Q: The target is a bacterial aspartokinase, possibly just one domain of it: MRYKVKLRVLSSFEELTDEAGTLVCDEEDIMESNAVAGVAYSRDEAKMTLTSVADRPGIAAAIFGPLAEAGVNVDMIVQNISEEGRTDMTFSCPNDQVLRAERAMAEAKARGDISFDDLVTDQGVAKVSVVGIGMRSHAGVAAQMFKALAAENVNIKVITTSEIKISVLIDRKYMELAVQALHDAFGLEKTAA

The starting design is a 63-residue minibinder: GPPEVEEVERSVEINGRRYRLTFFLMRDGELLFNLIKPPEMTEEEFYEFRQAAREIAEEWRRQ

Backbone model:
Amino acid sequence: MRYKVKLRVLSSFEELTDEAGTLVCDEEDIMESNAVAGVAYSRDEAKMTLTSVADRPGIAAAIFGPLAEAGVNVDMIVQNISEEGRTDMTFSCPNDQVLRAERAMAEAKARGDISFDDLVTDQGVAKVSVVGIGMRSHAGVAAQMFKALAAENVNIKVITTSEIKISVLIDRKYMELAVQALHDAFGLEKTAA
Amino acid sequence: GPPEVEEVERSVEINGRRYRLTFFLMRDGELLFNLIKPPEMTEEEFYEFRQAAREIAEEWRRQ
Repeated sequence: MRYKVKLRVLSSFEELTDEAGTLVCDEEDIMESNAVAGVAYSRDEAKMTLTSVADRPGIAAAIFGPLAEAGVNVDMIVQNISEEGRTDMTFSCPNDQVLRAERAMAEAKARGDISFDDLVTDQGVAKVSVVGIGMRSHAGVAAQMFKALAAENVNIKVITTSEIKISVLIDRKYMELAVQALHDAFGLEKTAA
Repeated sequence: GPPEVEEVERSVEINGRRYRLTFFLMRDGELLFNLIKPPEMTEEEFYEFRQAAREIAEEWRRQ
């Protein structure tokens, strides 16, 4: 006779996010809930890319440590694939923190702590997230999210996933369309403005 | 319509521990993955993980 316990939820240390911990639920809630609870958005975001970063152990800390010290609210941290031992590293932050981020990266480069070609900034993006509790199969939710956005011809520039949310960066001009499409796709009641 | 973004999931073993590798095939053909270090992973292990991710993604791309 097999007894199921929620140890998987308590021991999910293989992938952690900046968000606080794993929500502990009883087994019944987990089996019934893979549902999106809401859609969040942030209109005034920037996408910042360090191009051709010389990769090494500790490079992420060398980049994001100084950003945190400068008070930059870094999110959506991704790396693209490169065959040359140099890679592009991308993050998002609020638009009003771009100048601080630029200064912190220039100073880190001047100190010799990091090596990169350029810091490229796109201030015309918005962050849209689907948020849930007990999103155990984020792959299924992610596929639904991507399908809904593709159906509206909304191009996704960056994706990040965690146990509690899936976030994308999109062109700001499509933010309202994307939010509506995701509300419809996940069956969420839209609050009247 | 435009091609859908594809999520690809693999497993990577570093020093006897298994880690989930998730990467995304973007519409333009780029492969992206999260750059968030698990707290228990050392910086050297995280570098290994990212190199393994690159190798797996490049093998996948060649298909």

What does the site look like?

A: All structures and outcomes here are computed, not measured. The binder's third strand pairs with the target strand running from Ile77 to Ile81. Its helix lies against the target loop from Asp55 to Gly58, while its opening loop and second strand cover a hydrophobic target patch around Phe146, Ile156 and Ile159.

Q: What does swapping the binder's Leu31 to Gln do?

A: It is predicted to be damaging. This third-strand position keeps its backbone hydrogen bond and packing with target Ile81, but the pose shifts. A polar amide may suit that hydrophobic neighbor less well.

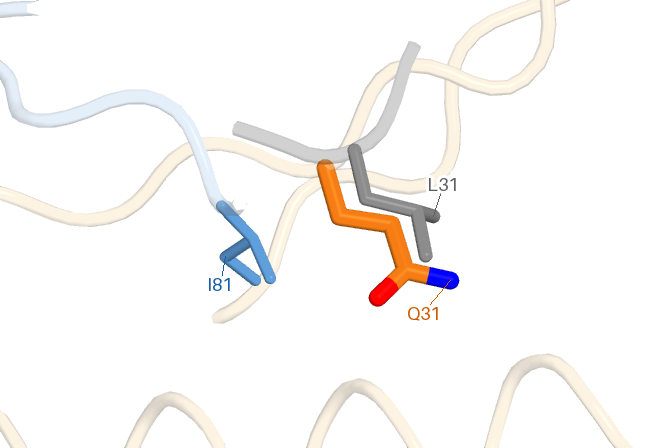
Leu31 to Gln beside target Ile81, with the old side chain gray, the new one orange and target residues blue. Throughout, dashed lines are the polar contacts of just the one model drawn; a bond that most other predictions lack is treated as absent in the text.

Q: What about Arg50 to His, in the helix?

A: That mutant is a far poorer predicted binder than the start. Arg50 forms a salt bridge with target Asp55 and hydrogen bonds to target Gln79 and the Arg56 backbone. With histidine, no reliable pose emerges, perhaps because it is shorter and mostly uncharged.

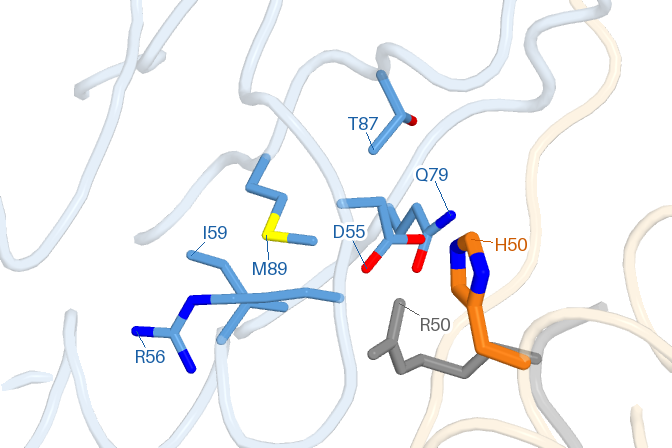
Arg50 to His, laid onto the earlier pose, near target Asp55, Arg56 and Gln79.

Q: And Glu7 to Asp, Leu32 to Tyr and Ala53 to Val together?

A: The combination is predicted to be damaging. Originally, Glu7 in the first strand touches target Ala139, Leu32 in the third rests on target Asn80, and Ala53 in the helix grazes target Ile81. The mutant's placement is uncertain, and no single swap can be blamed.

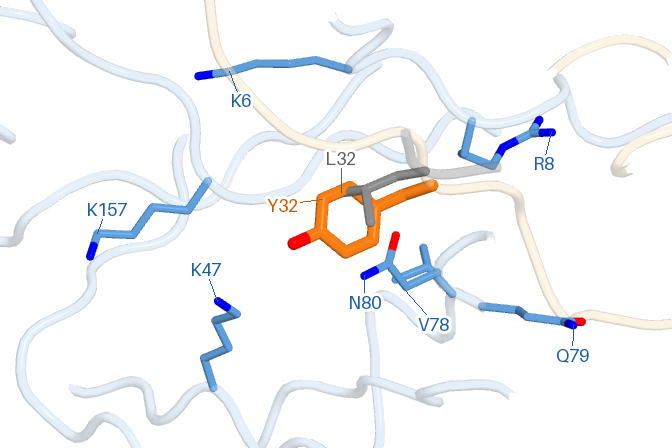
Leu32 to Tyr near target Val78, Gln79 and Asn80.

Q: How does Pro38 to Lys with Glu43 to Met fare?

A: It is predicted to be severely damaging. Pro38 sits in a loop without lasting target contact, while Glu43 in the helix meets target Gly58. The mutant has no dependable pose. Losing proline's rigidity could matter, but so could losing glutamate's charge.

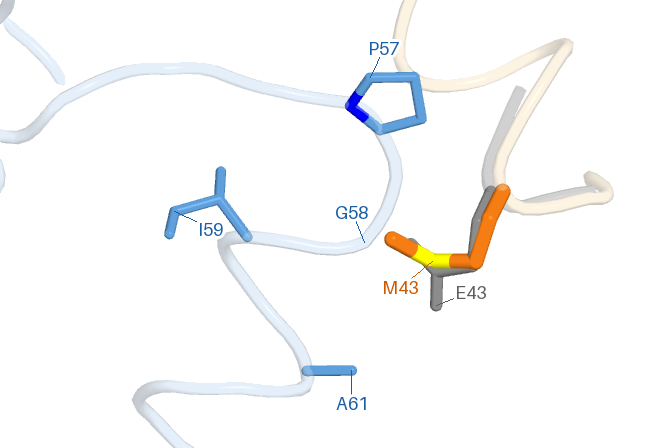
Glu43 to Met, laid onto the earlier pose, near target Pro57 and Gly58.

Q: What happens with Glu7 to Met, Phe23 to Met and Asn34 to Gln?

A: This is a better predicted binder and becomes the best design so far. In the third strand, Gln34 keeps asparagine's hydrogen bond to the target Thr161 backbone, adds one to its side chain, and packs against target Thr160 and Thr161. Met7 touches target Ala139 as glutamate does, and position 23 in the second strand stays out of steady contact. Glutamine's longer reach is a plausible explanation, though its effect is not isolated.

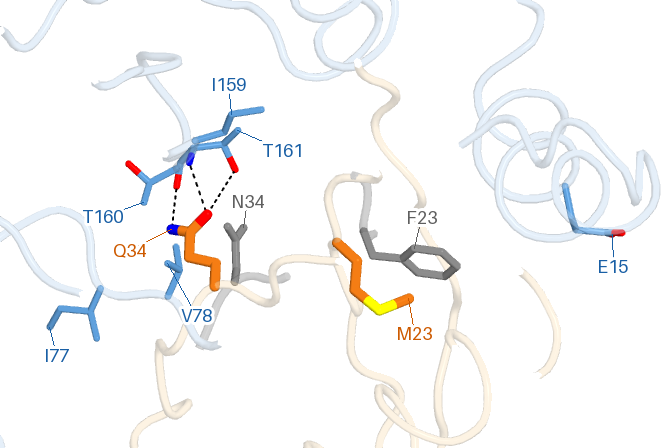
Asn34 to Gln and Phe23 to Met, with target Ile159, Thr160 and Thr161.

Q: On that design, what does Arg50 to Tyr give?

A: A much poorer predicted binder. Arginine's links to target Asp55 and the Arg56 backbone give way to an uncertain pose. Tyrosine can donate a hydrogen bond, but it has no positive charge for the aspartate, which probably matters.

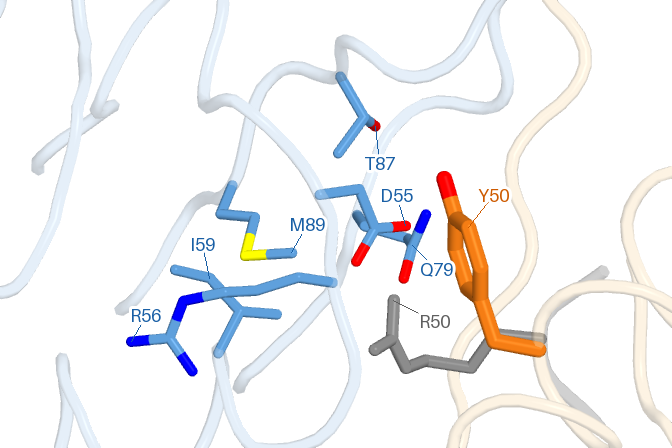
Arg50 to Tyr, laid onto the earlier pose, near target Asp55 and Arg56.

Q: What about Arg10 to Trp, Glu43 to Arg and Arg50 to Lys?

A: Together they are predicted to be highly damaging. Lys50 keeps the salt bridge to target Asp55 but loses the bond to the target Arg56 backbone. Arg43 still touches target Gly58, without glutamate's hydrogen bond to its backbone. Position 10 in the first strand, previously free of steady contact, now meets target Val5 and Lys6. The pose shifts and that strand gains contacts with target Val9 to Ser11, which apparently do not compensate.

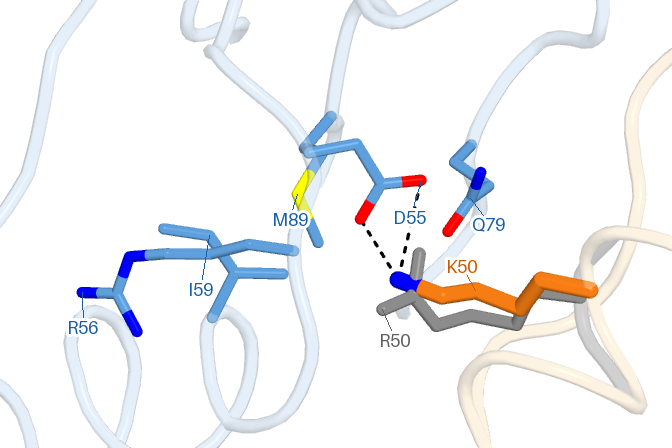
Arg50 to Lys near target Asp55, Arg56 and Gln79.

Q: And Glu4 to Tyr, in the opening loop?

A: It is predicted to be tolerated, with essentially no change, and is not carried forward. Glu4 only brushes target Ala150, whereas tyrosine lies against target Phe146 and Lys147. The added packing brings no clear benefit.

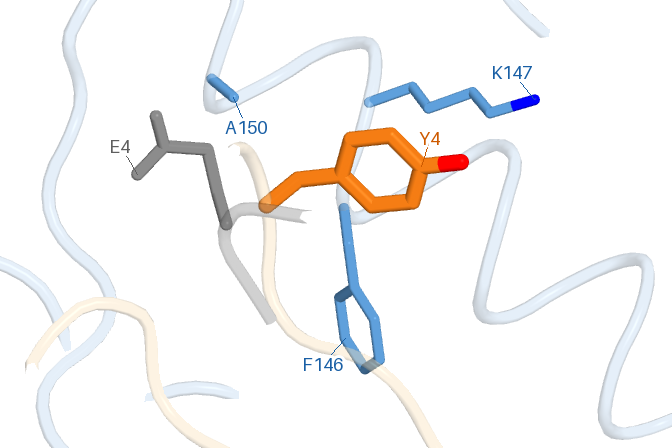
Glu4 to Tyr beside target Phe146, Lys147 and Ala150.

Q: How do Phe24 to Leu, Arg50 to Asn and Ala57 to Lys do?

A: They make a far poorer predicted binder, with no trustworthy pose. Beforehand, Phe24 in the second strand covers target Phe146 and Ile159, Arg50 holds target Asp55 and Arg56, and Ala57 in the helix sits against target Ile81. Losing arginine fits the earlier results, but a smaller side chain at 24 or a charge at 57 could also hurt.

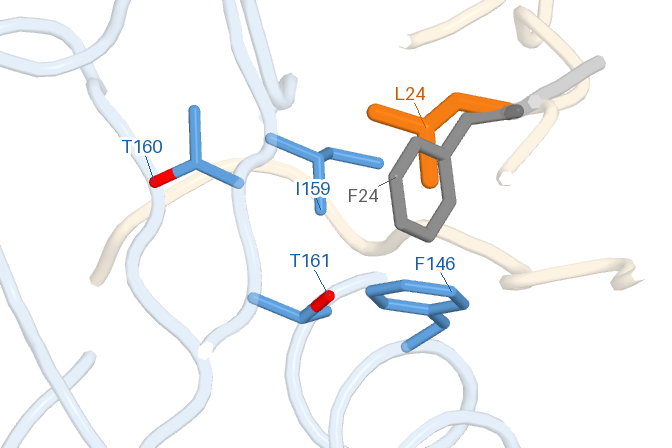
Phe24 to Leu, laid onto the earlier pose, near target Phe146 and Ile159.

Q: What does Leu32 to Ser do?

A: This swap is predicted to be advantageous and joins the best design so far. Where leucine simply leans on target Asn80, serine hydrogen bonds to it, and binder Glu30 gains contact with target Ser82. A small hydroxyl seems a better partner for that polar amide.

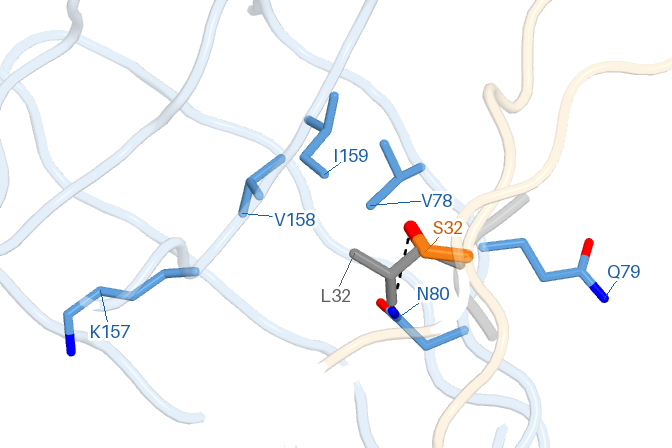
Leu32 to Ser near target Val78, Gln79 and Asn80.

Q: And Met7 to Trp with Ser32 to Trp?

A: The result is a poorer predicted binder. Trp7 adds target Ala142 to methionine's contacts with target His138 and Ala139. Trp32 spreads over target Val78 to Asn80, Asp88 and Thr90, but gives up the hydrogen bond to Asn80. That loss, or the bulk at either position, may outweigh the wider packing.

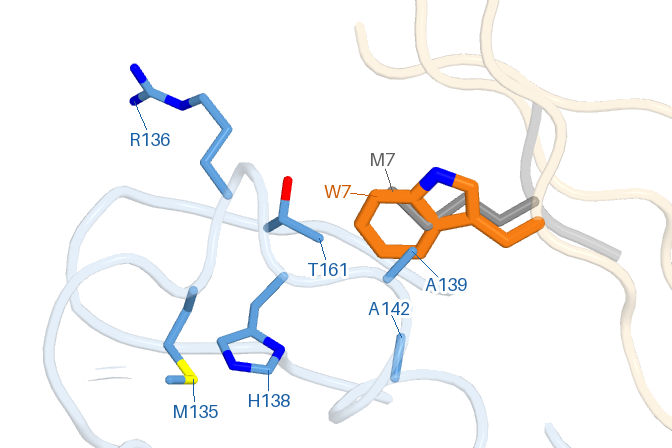
Met7 to Trp beside target His138, Ala139 and Ala142.

Q: What comes of Arg27 to Phe with Arg54 to Phe?

A: The pair is predicted to be very damaging. Arg54 in the helix packs against target Ile81 and hydrogen bonds to target Thr87 and the Gly85 backbone. The mutant docks differently, with Phe54 over by target Ala142 and Phe146. Loop position 27 makes only glancing contact either way. Trading polar bonds for a hydrophobic ring may encourage the rearrangement.

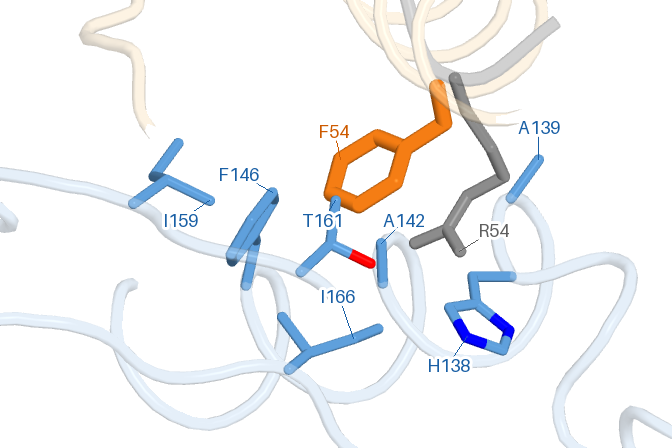
Arg54 to Phe, with the old binder laid onto the new pose, near target His138, Ala142 and Phe146.

Q: What about Glu4 to Tyr with Val5 to Ala?

A: That is a better predicted binder, and both swaps carry forward. Tyr4 replaces glutamate's faint contacts with packing on target Phe146 and Lys147. Ala5 keeps target Phe146 but loses valine's contacts with target Ile156 and Ile159. Since tyrosine alone is neutral in the earlier design, a smaller neighbor may help it settle, though alanine could also help independently.

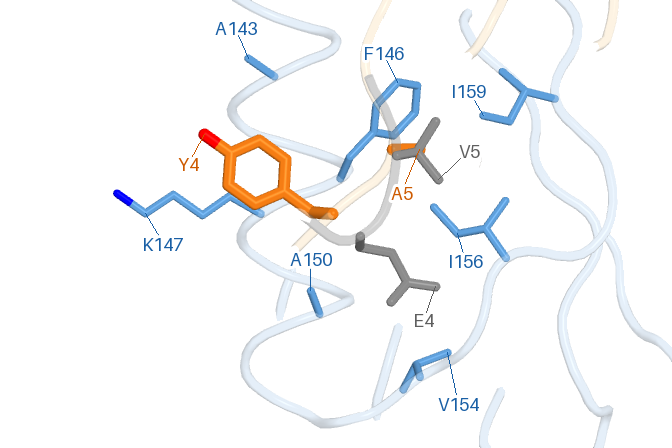
Glu4 to Tyr and Val5 to Ala near target Phe146, Lys147, Ile156 and Ile159.

Q: How does Met7 to Phe compare with that design?

A: It is predicted to be strongly damaging. Both side chains touch target His138, Ala139 and Ala142, so the contacts do not explain it. Possibly flexible methionine fits this surface better than a rigid ring.

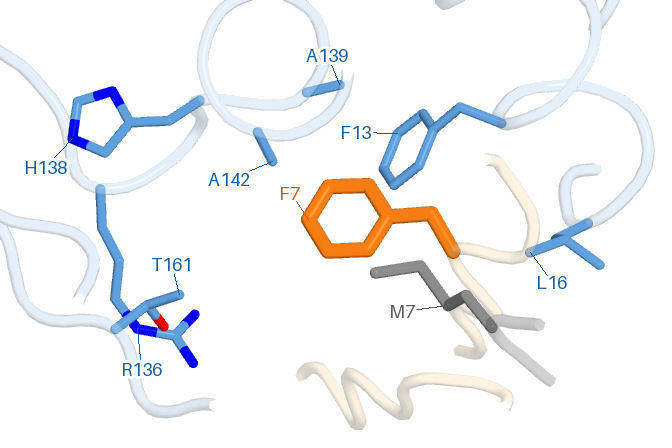
Met7 to Phe beside target His138, Ala139 and Ala142.

Q: And Phe33 to Leu with Leu35 to Ile?

A: These are predicted to be tolerated, about level with the best design so far, which stays unchanged. Position 33 in the third strand and position 35 just beyond it keep their backbone bonds to target Gln79 and Ile77 respectively, along with their packing partners. The pose shifts and binder Gln34 loses its packing on target Thr161, but similar hydrophobic side chains seem adequate.

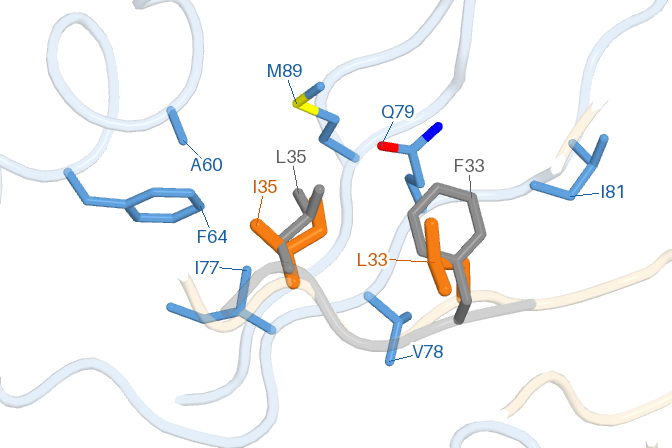
Leu35 to Ile and Phe33 to Leu near target Ile77, Gln79, Ile81 and Met89.

Q: What does Arg61 to Asn give?

A: A poorer predicted binder. Arg61, late in the helix, only skims target Ile81, and asparagine makes no lasting contact. So small a change leaves the outcome largely unexplained.

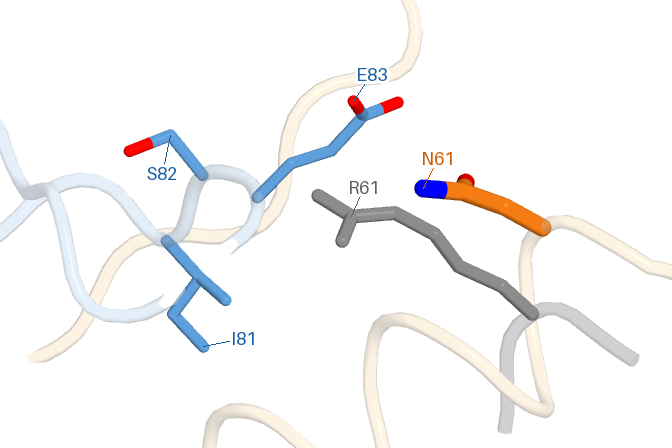
Arg61 to Asn near target Ile81, Ser82 and Glu83.

Q: What about Tyr4 to Arg, Thr22 to Ile and Phe33 to Val?

A: This mutant is a much poorer predicted binder. Arg4 loses tyrosine's hold on target Phe146 and Lys147. Val33 keeps the backbone bond but no longer packs against target Gln79 and Ile81, and binder Gln34 loses packing on target Thr161. Position 22 in the second strand has no steady contact either way. The lost packing probably matters, though the blame cannot be divided.

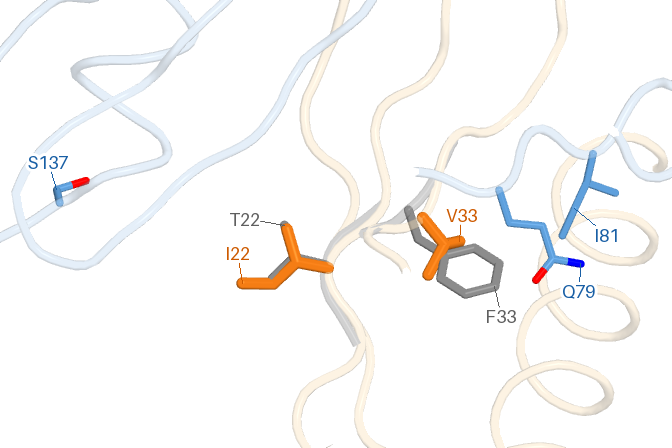
Phe33 to Val and Thr22 to Ile, with target Gln79, Ile81 and Ser137.

Q: Which design is best overall?

A: The one carrying Tyr4, Ala5, Met7, Met23, Ser32 and Gln34, a far better predicted binder than the start, with a confidently modelled interface: GPPYAEMVERSVEINGRRYRLTMFLMRDGELSFQLIKPPEMTEEEFYEFRQAAREIAEEWRRQ

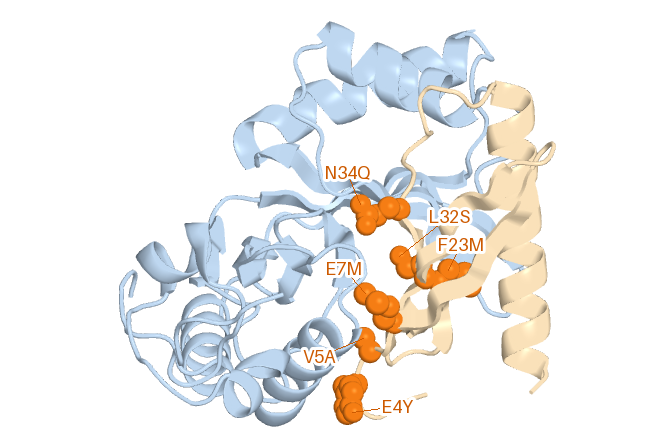
The final complex, with the target pale blue, the binder pale orange and side chains that differ from the start as orange spheres.

Q: So what does this target want from a binder?

A: The predictions favor backbone pairing from binder positions 31, 33 and 35 to target Ile81, Gln79 and Ile77, with sizeable hydrophobic side chains: leucine at 31, phenylalanine or leucine at 33, and leucine or isoleucine at 35. Between them they favor polar residues. Serine helps at 32, although its bond to target Asn80 is not a steady feature of the final model, and glutamine at 34 probably helps by reaching target Thr161.

In the helix, they favor Arg50, which engages both target Asp55 and the Arg56 backbone. Every mutant replacing it fares far worse. Around target Phe146 and Ile159, the favored cover is binder Tyr4, Ala5, Phe24 and Met26, with Met7 against target His138, Ala139 and Ala142.

They argue against aromatic rings at 7, glutamine at 31 and asparagine at 61. From combined swaps only, they also caution against bulky residues at 32, valine at 33, and replacing Glu43 or Arg54.